User: The target is Putative small protein.

Target sequence: MDINRNLSKEPESLFYYQPGDLVILKHAELNSPIMLVQEKVTRQFKQGGKICDMFKGMKCIWFDKNNVLQEAIFSTKDLQLYK

Starting nanobody, numbered sequentially like the target: EVQLVESGGGLVQAGDSLRLSCTASGRSLSAYNVAWFRQAPGKEREFVSVIIIIVGRTDYADSVRGRFSISADSAKNTVYLQMNSLKPEDTAVYYCAVGDLLSLSFSKDPEDYDHWGQGTQVTVSS

The predicted pose of the binder on its target:
């Protein structure tokens, strides 16, 4: 089965990762934590009286050097699969 | 609901140094691009410096490169701006800001920053 993935080629195309993916920061020359993708994040806004969603990024979690759980929303263009 | 408080501003003479602090509550600064902007009277906000704490990367506006240094103390949830060799043209209100979207592209556009402190005044006399 082919998995169709939207590649960034026009303003309407999206590229994103799946929950459970392990990722690192692309072009991180010193170090990047290994992070777990949890979900895509959208932001709601009102336009013309209607609630609409706009893609914002991928929420990822990791443990920092002090073993504290961190989370952030990352731009997909800055991520790459770890595996 | 991250909240940012800047401190360390003041009146100094040209050639002096100052260190600004930006302390966050509510969220860890490691989750953000953390930037300093400044705004002089009658001017638009301009980018000064940015740090991406998770990978230790920094950038600076050309006008402050070599004079200003940005750093972080994660234990205090604080970002610093060390400003050396201050000039009268550095006079401005200095703001720290964070954007919800963490990006390695080092945005210098204020519109990419979602949370702002109230600012701290720096005045450099000649």
């Amino acid at each position: 089965m082919d998995i169709n993935r939207n590649l960034s080629k026009e303003p309407e195309s999206l590229f994103y990762y799946q929950p459970g993916d392990l990722v690192i920061l692309k072009h991180a020359e010193l170090n990047s934590p290994i992070m777990l993708v949890q979900e895509k994040v959208t932001r709601q806004f009102k336009q013309g009286g209607k609630i609409c969603d706009m893609f914002k990024g991928m929420k990822c979690i990791w443990f920092d050097k002090n073993n504290v759980l961190q989370e952030a929303i990352f731009s997909t263009k800055d991520l790459q699969l770890y595996k | 609901e991250v909240q940012l408080v800047e401190s360390g501003g003041g009146l100094v003479q040209a050639g002096d140094s100052l260190r600004l602090s930006c302390t966050a509550s509510g969220r860890s600064l490691s989750a953000y691009n953390v930037a300093w902007f400044r705004q002089a009277p009658g001017k638009e906000r301009e980018f000064v410096s940015v740090i991406i704490i998770i990978v230790g990367r920094t950038d600076y506006a050309d006008s402050v490169r070599g004079r200003f240094s940005i750093s972080a103390d994660s234990a205090k949830n604080t970002v610093y701006l060390q400003m050396n060799s201050l000039k009268p043209e550095d006079t401005a209100v200095y703001y720290c800001a964070v954007g919800d979207l963490l990006s390695l592209s080092f945005s210098k556009d204020p519109e990419d920053y979602d949370h702002w402190g109230q600012g701290t005044q720096v005045t450099v006399s000649s």

Every structure and binding outcome discussed here is a computational prediction rather than a measurement.

What does S103W do? The binder's S103, in CDR3, hydrogen-bonds to target D78.

Model: This variant is a predicted loss, so the starting design remains the running best. No reliable binding position emerges. Tryptophan may be too bulky for a spot where serine's small hydroxyl reaches the acid.

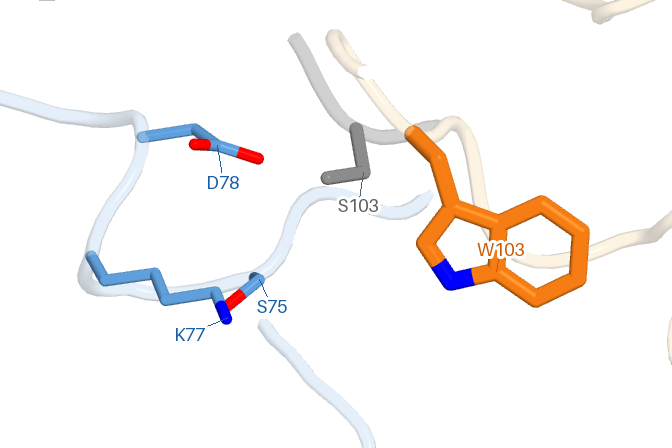
S103W near target S75, K77 and D78, with the old side chain gray, the new one orange and the target's residues blue. Here and below, any dashes link polar atoms that lie close in one sampled model; some don't hold up in repeat predictions, and the text doesn't count them.

User: What about S28L in CDR1, where the serine only grazes target Q70?

Model: The prediction is essentially unchanged, and S28 stays. Leucine also just grazes Q70, although binder S30 gains a hydrogen bond to that glutamine. Position 28 seems too peripheral for extra hydrophobic surface to help.

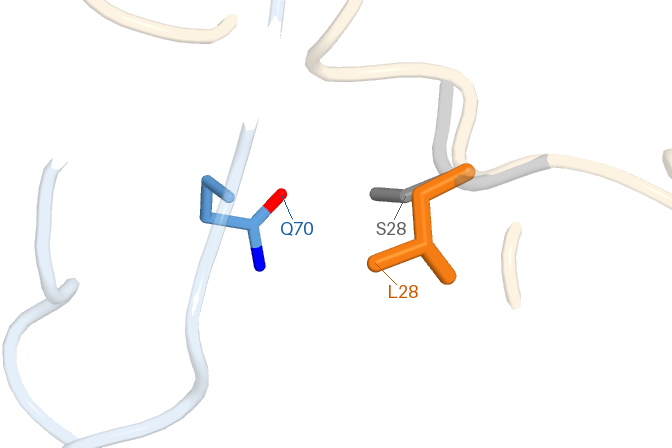
S28L beside target Q70.

User: In CDR3, L102 rests against target F74 and forms backbone hydrogen bonds with target I73 and S75. How does L102F fare?

Model: It comes out about level and is not kept. Phenylalanine contacts target L25 and F74 and keeps the backbone bond to I73, but not S75. Binder S30, A31 and Y32 pick up contacts with target Q70, W62 and A72, respectively. The added contacts may merely offset the weaker backbone pairing.

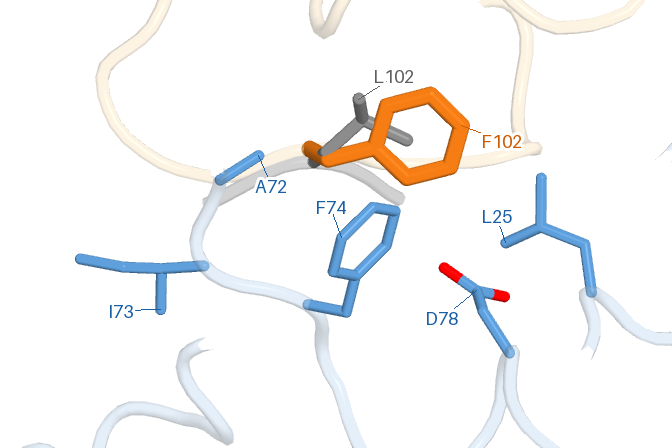
L102F with target L25, A72, I73, F74 and D78.

User: And L102D, replacing that same leucine against target F74?

Model: That gives a predicted loss, with no dependable model of the complex. A charge is probably costly to bury beside an aromatic ring. The leucine stays.

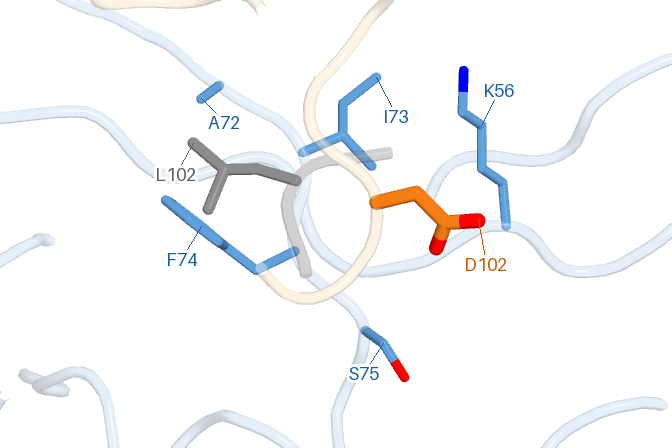
L102D with target K56, A72, I73, F74 and S75.

User: Binder S30, in CDR1, lightly brushes target W62 and Q70. Does S30T matter?

Model: There is no appreciable predicted difference, so S30 remains. Threonine brushes only W62, and its extra methyl apparently finds little to do.

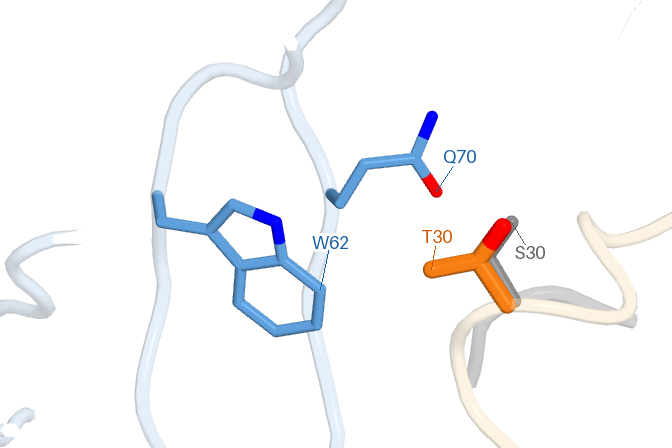
S30T near target W62 and Q70.

User: What happens with D100K? This CDR3 aspartate makes only faint contact with target K56 and I73.

Model: Reversing the charge brings a predicted loss and is not adopted. The binder's placement becomes uncertain, plausibly because the new lysine repels target K56.

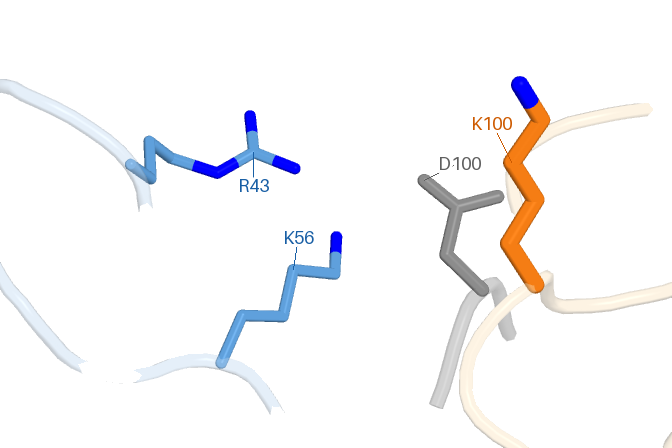
D100K with target R43 and K56.

User: I54, in CDR2, nestles against target L25, P33, W62 and F74. What comes of I54P?

Model: A predicted loss, which leaves the isoleucine in place. The modelled binder has no convincing position on the target. Proline may distort the loop while covering less of this hydrophobic patch.

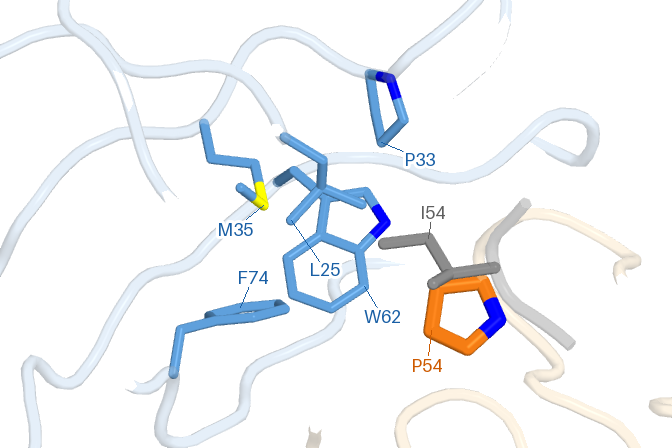
I54P with target L25, P33, M35, W62 and F74.

User: How about V34I, at a CDR1 valine with no consistent target contact?

Model: The predicted effect is neutral, and V34 is retained. Isoleucine makes no lasting contact either, so this conservative change seems to lie outside the interface.

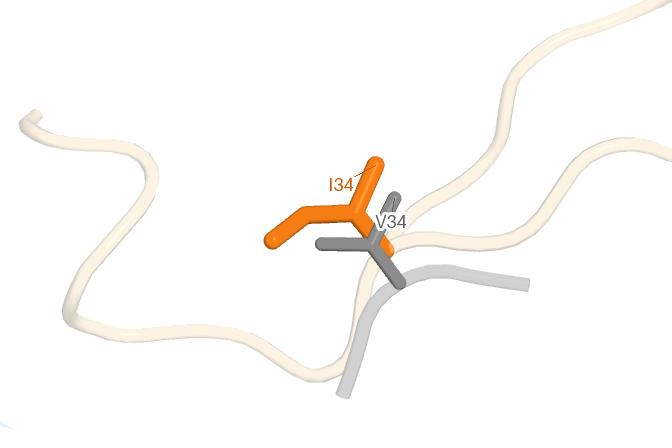
V34I, with no target residue close enough to be drawn.

User: What if I54V shortens the side chain that touches target L25, P33, W62 and F74?

Model: It roughly ties with the running best, which keeps I54. Valine holds on to P33 and W62 but no longer reaches L25 or F74. Since valine is tolerated, proline's problem may be backbone shape more than size.

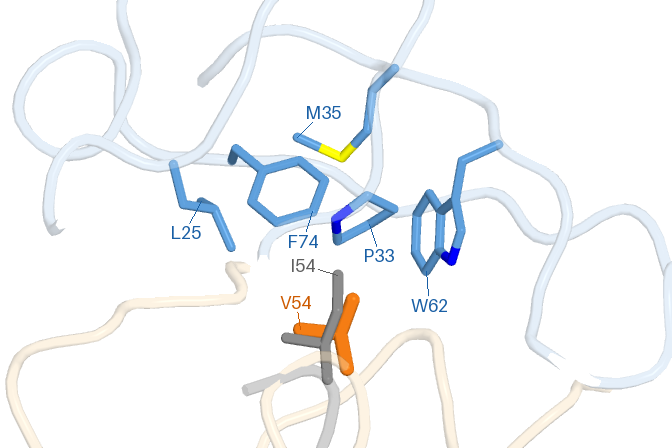
I54V with target L25, P33, M35, W62 and F74.

User: What does L102I do to the leucine's contact with target F74 and its backbone pairing with I73 and S75?

Model: This is a predicted gain and becomes the running best. Isoleucine keeps all of those and also touches target A72. Elsewhere, binder V55 gains contact with target L25 and S32, binder S103 bonds to target K77, and binder I54 loses target P33. Isoleucine branches close to the backbone and favors extended conformations, which may suit pairing with the target's strand.

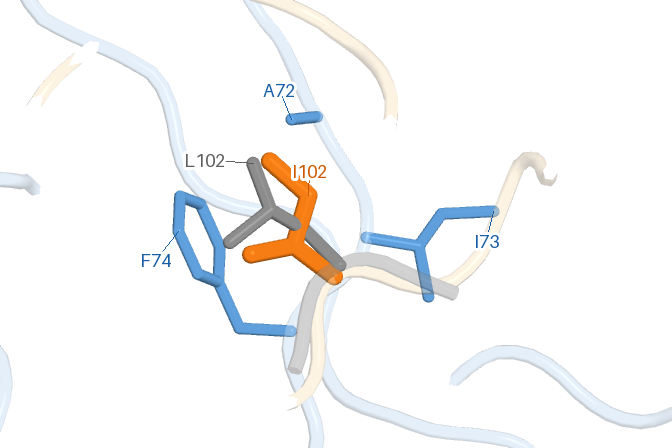
L102I with target A72, I73 and F74.

User: Binder I102 now lies against target A72 and F74, with the same backbone bonds. What about I102S?

Model: The result is a large predicted loss, and I102 stays. No trustworthy arrangement of the complex appears. Serine could still offer backbone bonds, so the hydrophobic side chain is probably needed to support them.

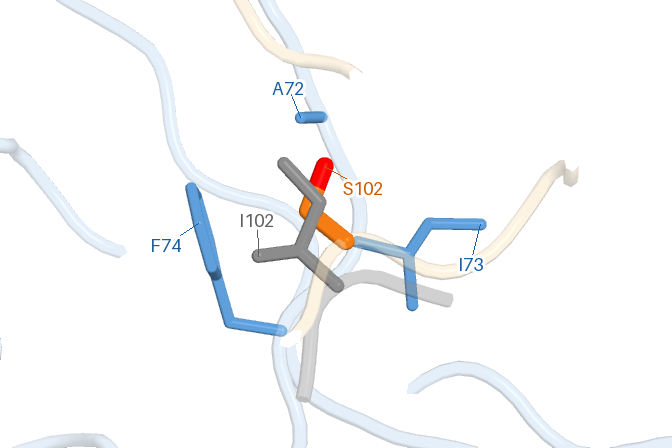
I102S with target A72, I73 and F74.

User: In the running best, S103 hydrogen-bonds to target K77 and D78. How does S103Y compare?

Model: It is set aside as a large predicted loss. Tyrosine makes neither bond and hardly reaches D78. Binder D100 trades a salt bridge with target K56 for one with R43, and binder V55 loses target L25 and S32, while binder I54 and L104 gain target P33 and L25, respectively. As with tryptophan, a big ring probably fits poorly, shifting the interface.

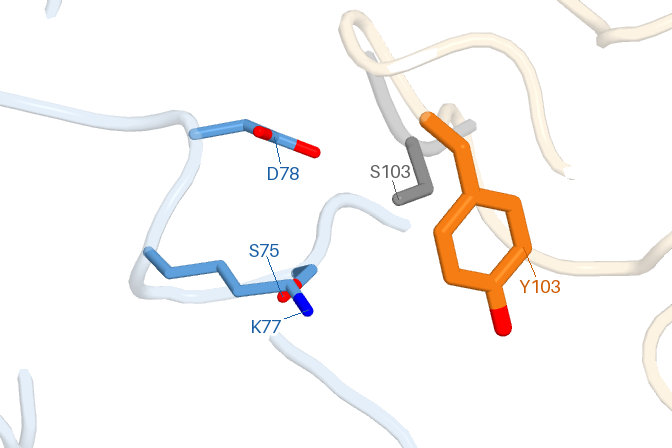
S103Y with target S75, K77 and D78.

User: S105, in CDR3, hydrogen-bonds to target K77. What is the effect of S105D?

Model: Predicted binding holds steady, and the serine stays. Aspartate lies against K77 and forms a salt bridge with it, but also sits near the negatively charged target D78. Attraction and repulsion may cancel.

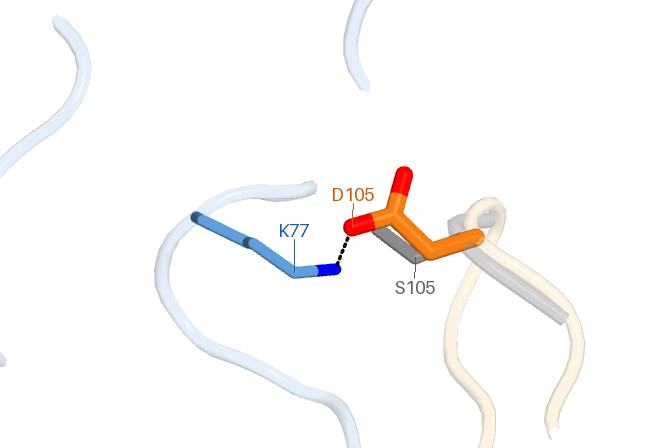
S105D beside target K77.

User: And V55M? This CDR2 valine touches target L25, A28, N31 and S32.

Model: Methionine yields a predicted gain and joins I102 in the running best. It contacts target L25 and D78, and its backbone hydrogen-bonds to that of target E29. Binder I54 regains target P33, while binder S103 gives up its bond to D78. The longer, flexible side chain may let CDR2 settle more favorably.

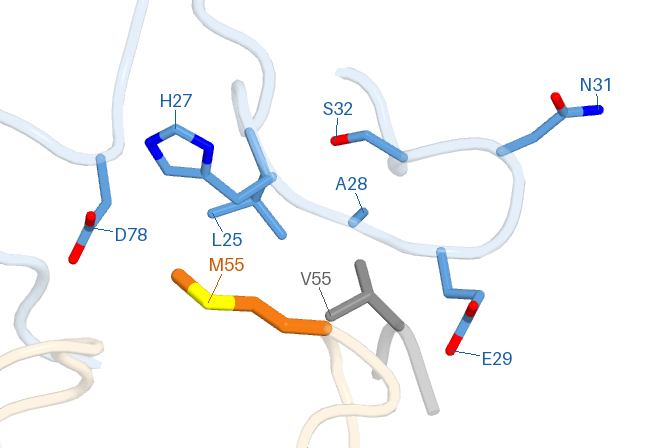
V55M with target L25, H27, A28, E29, N31, S32 and D78.

User: L101, in CDR3, leans on target K56, I73 and F74. What follows from L101D?

Model: A large predicted loss follows, so L101 is kept. The complex cannot be modelled with confidence. Despite the nearby positive charge of K56, this site seems to need nonpolar contact, which a lysine's hydrocarbon stem can also supply.

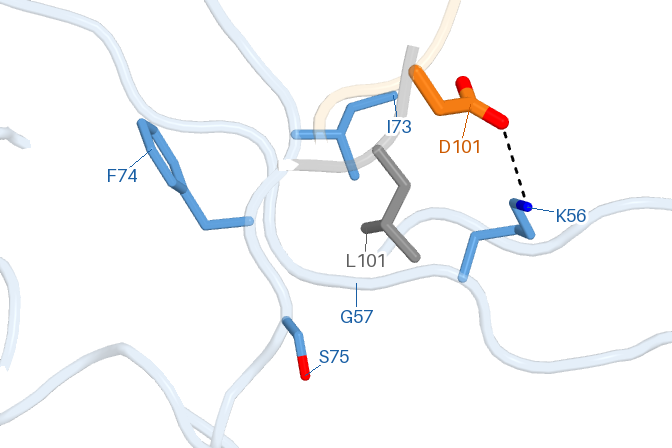
L101D with target K56, G57, I73, F74 and S75.

User: What about I102D, with the isoleucine currently touching target F74 and backbone-bonded to I73 and S75?

Model: This variant shows a large predicted loss and no reliable binding position, so I102 remains. Leucine, phenylalanine and isoleucine are all accommodated here, unlike serine and aspartate, which points to a need for hydrophobic cover on F74.

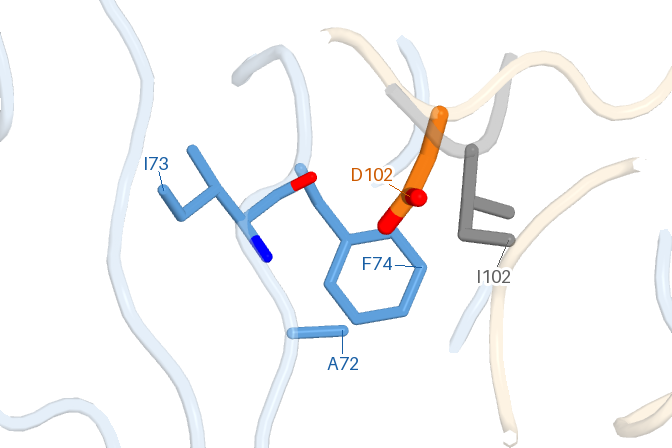
I102D with target A72, I73 and F74.

User: L104, in CDR3, rests on target H27, and its backbone hydrogen-bonds to target D78. How does L104Y do?

Model: It produces a predicted gain and is carried forward. Tyrosine keeps both contacts, while hydrogen bonds disappear between binder R57 and the target H27 backbone, and between binder S105 and target K77. The contacts do not explain the gain, though an aromatic ring might sit better against histidine.

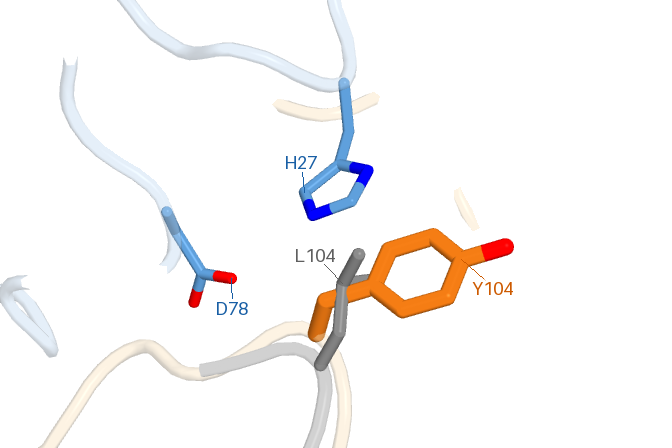
L104Y with target H27 and D78.

User: Which design is best overall, and what does this target want from a binder?

Model: The best combines V55M, L102I and L104Y, for a large predicted gain over the start and a confidently modelled interface.

Final sequence: EVQLVESGGGLVQAGDSLRLSCTASGRSLSAYNVAWFRQAPGKEREFVSVIIIIMGRTDYADSVRGRFSISADSAKNTVYLQMNSLKPEDTAVYYCAVGDLISYSFSKDPEDYDHWGQGTQVTVSS

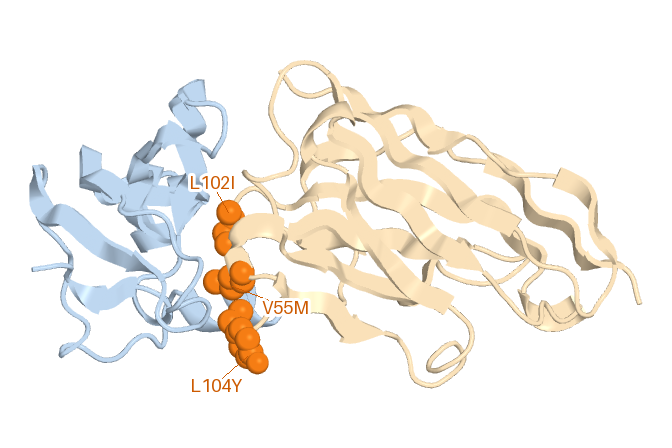
The final complex, with the target pale blue, the binder pale orange and the side chains that differ from the start as orange spheres.

The predictions favor a hydrophobic core around target F74, formed by binder I54, L101 and I102. Position 102 does best with isoleucine, whose backbone pairs with target I73 and S75, while position 54 accepts isoleucine or valine. Around that core, they favor methionine at 55 against target L25 and D78, tyrosine at 104 against target H27, a small serine at 103, and aspartate at 100 for a salt bridge with target K56. Binder R27 also hydrogen-bonds to the target E71 backbone, though its importance is untested.

They disfavor aspartate at binder 101 or 102, serine at 102, large aromatics at 103, lysine at 100 and proline at 54. The changes tried at 28, 30, 34 and 105 make little predicted difference.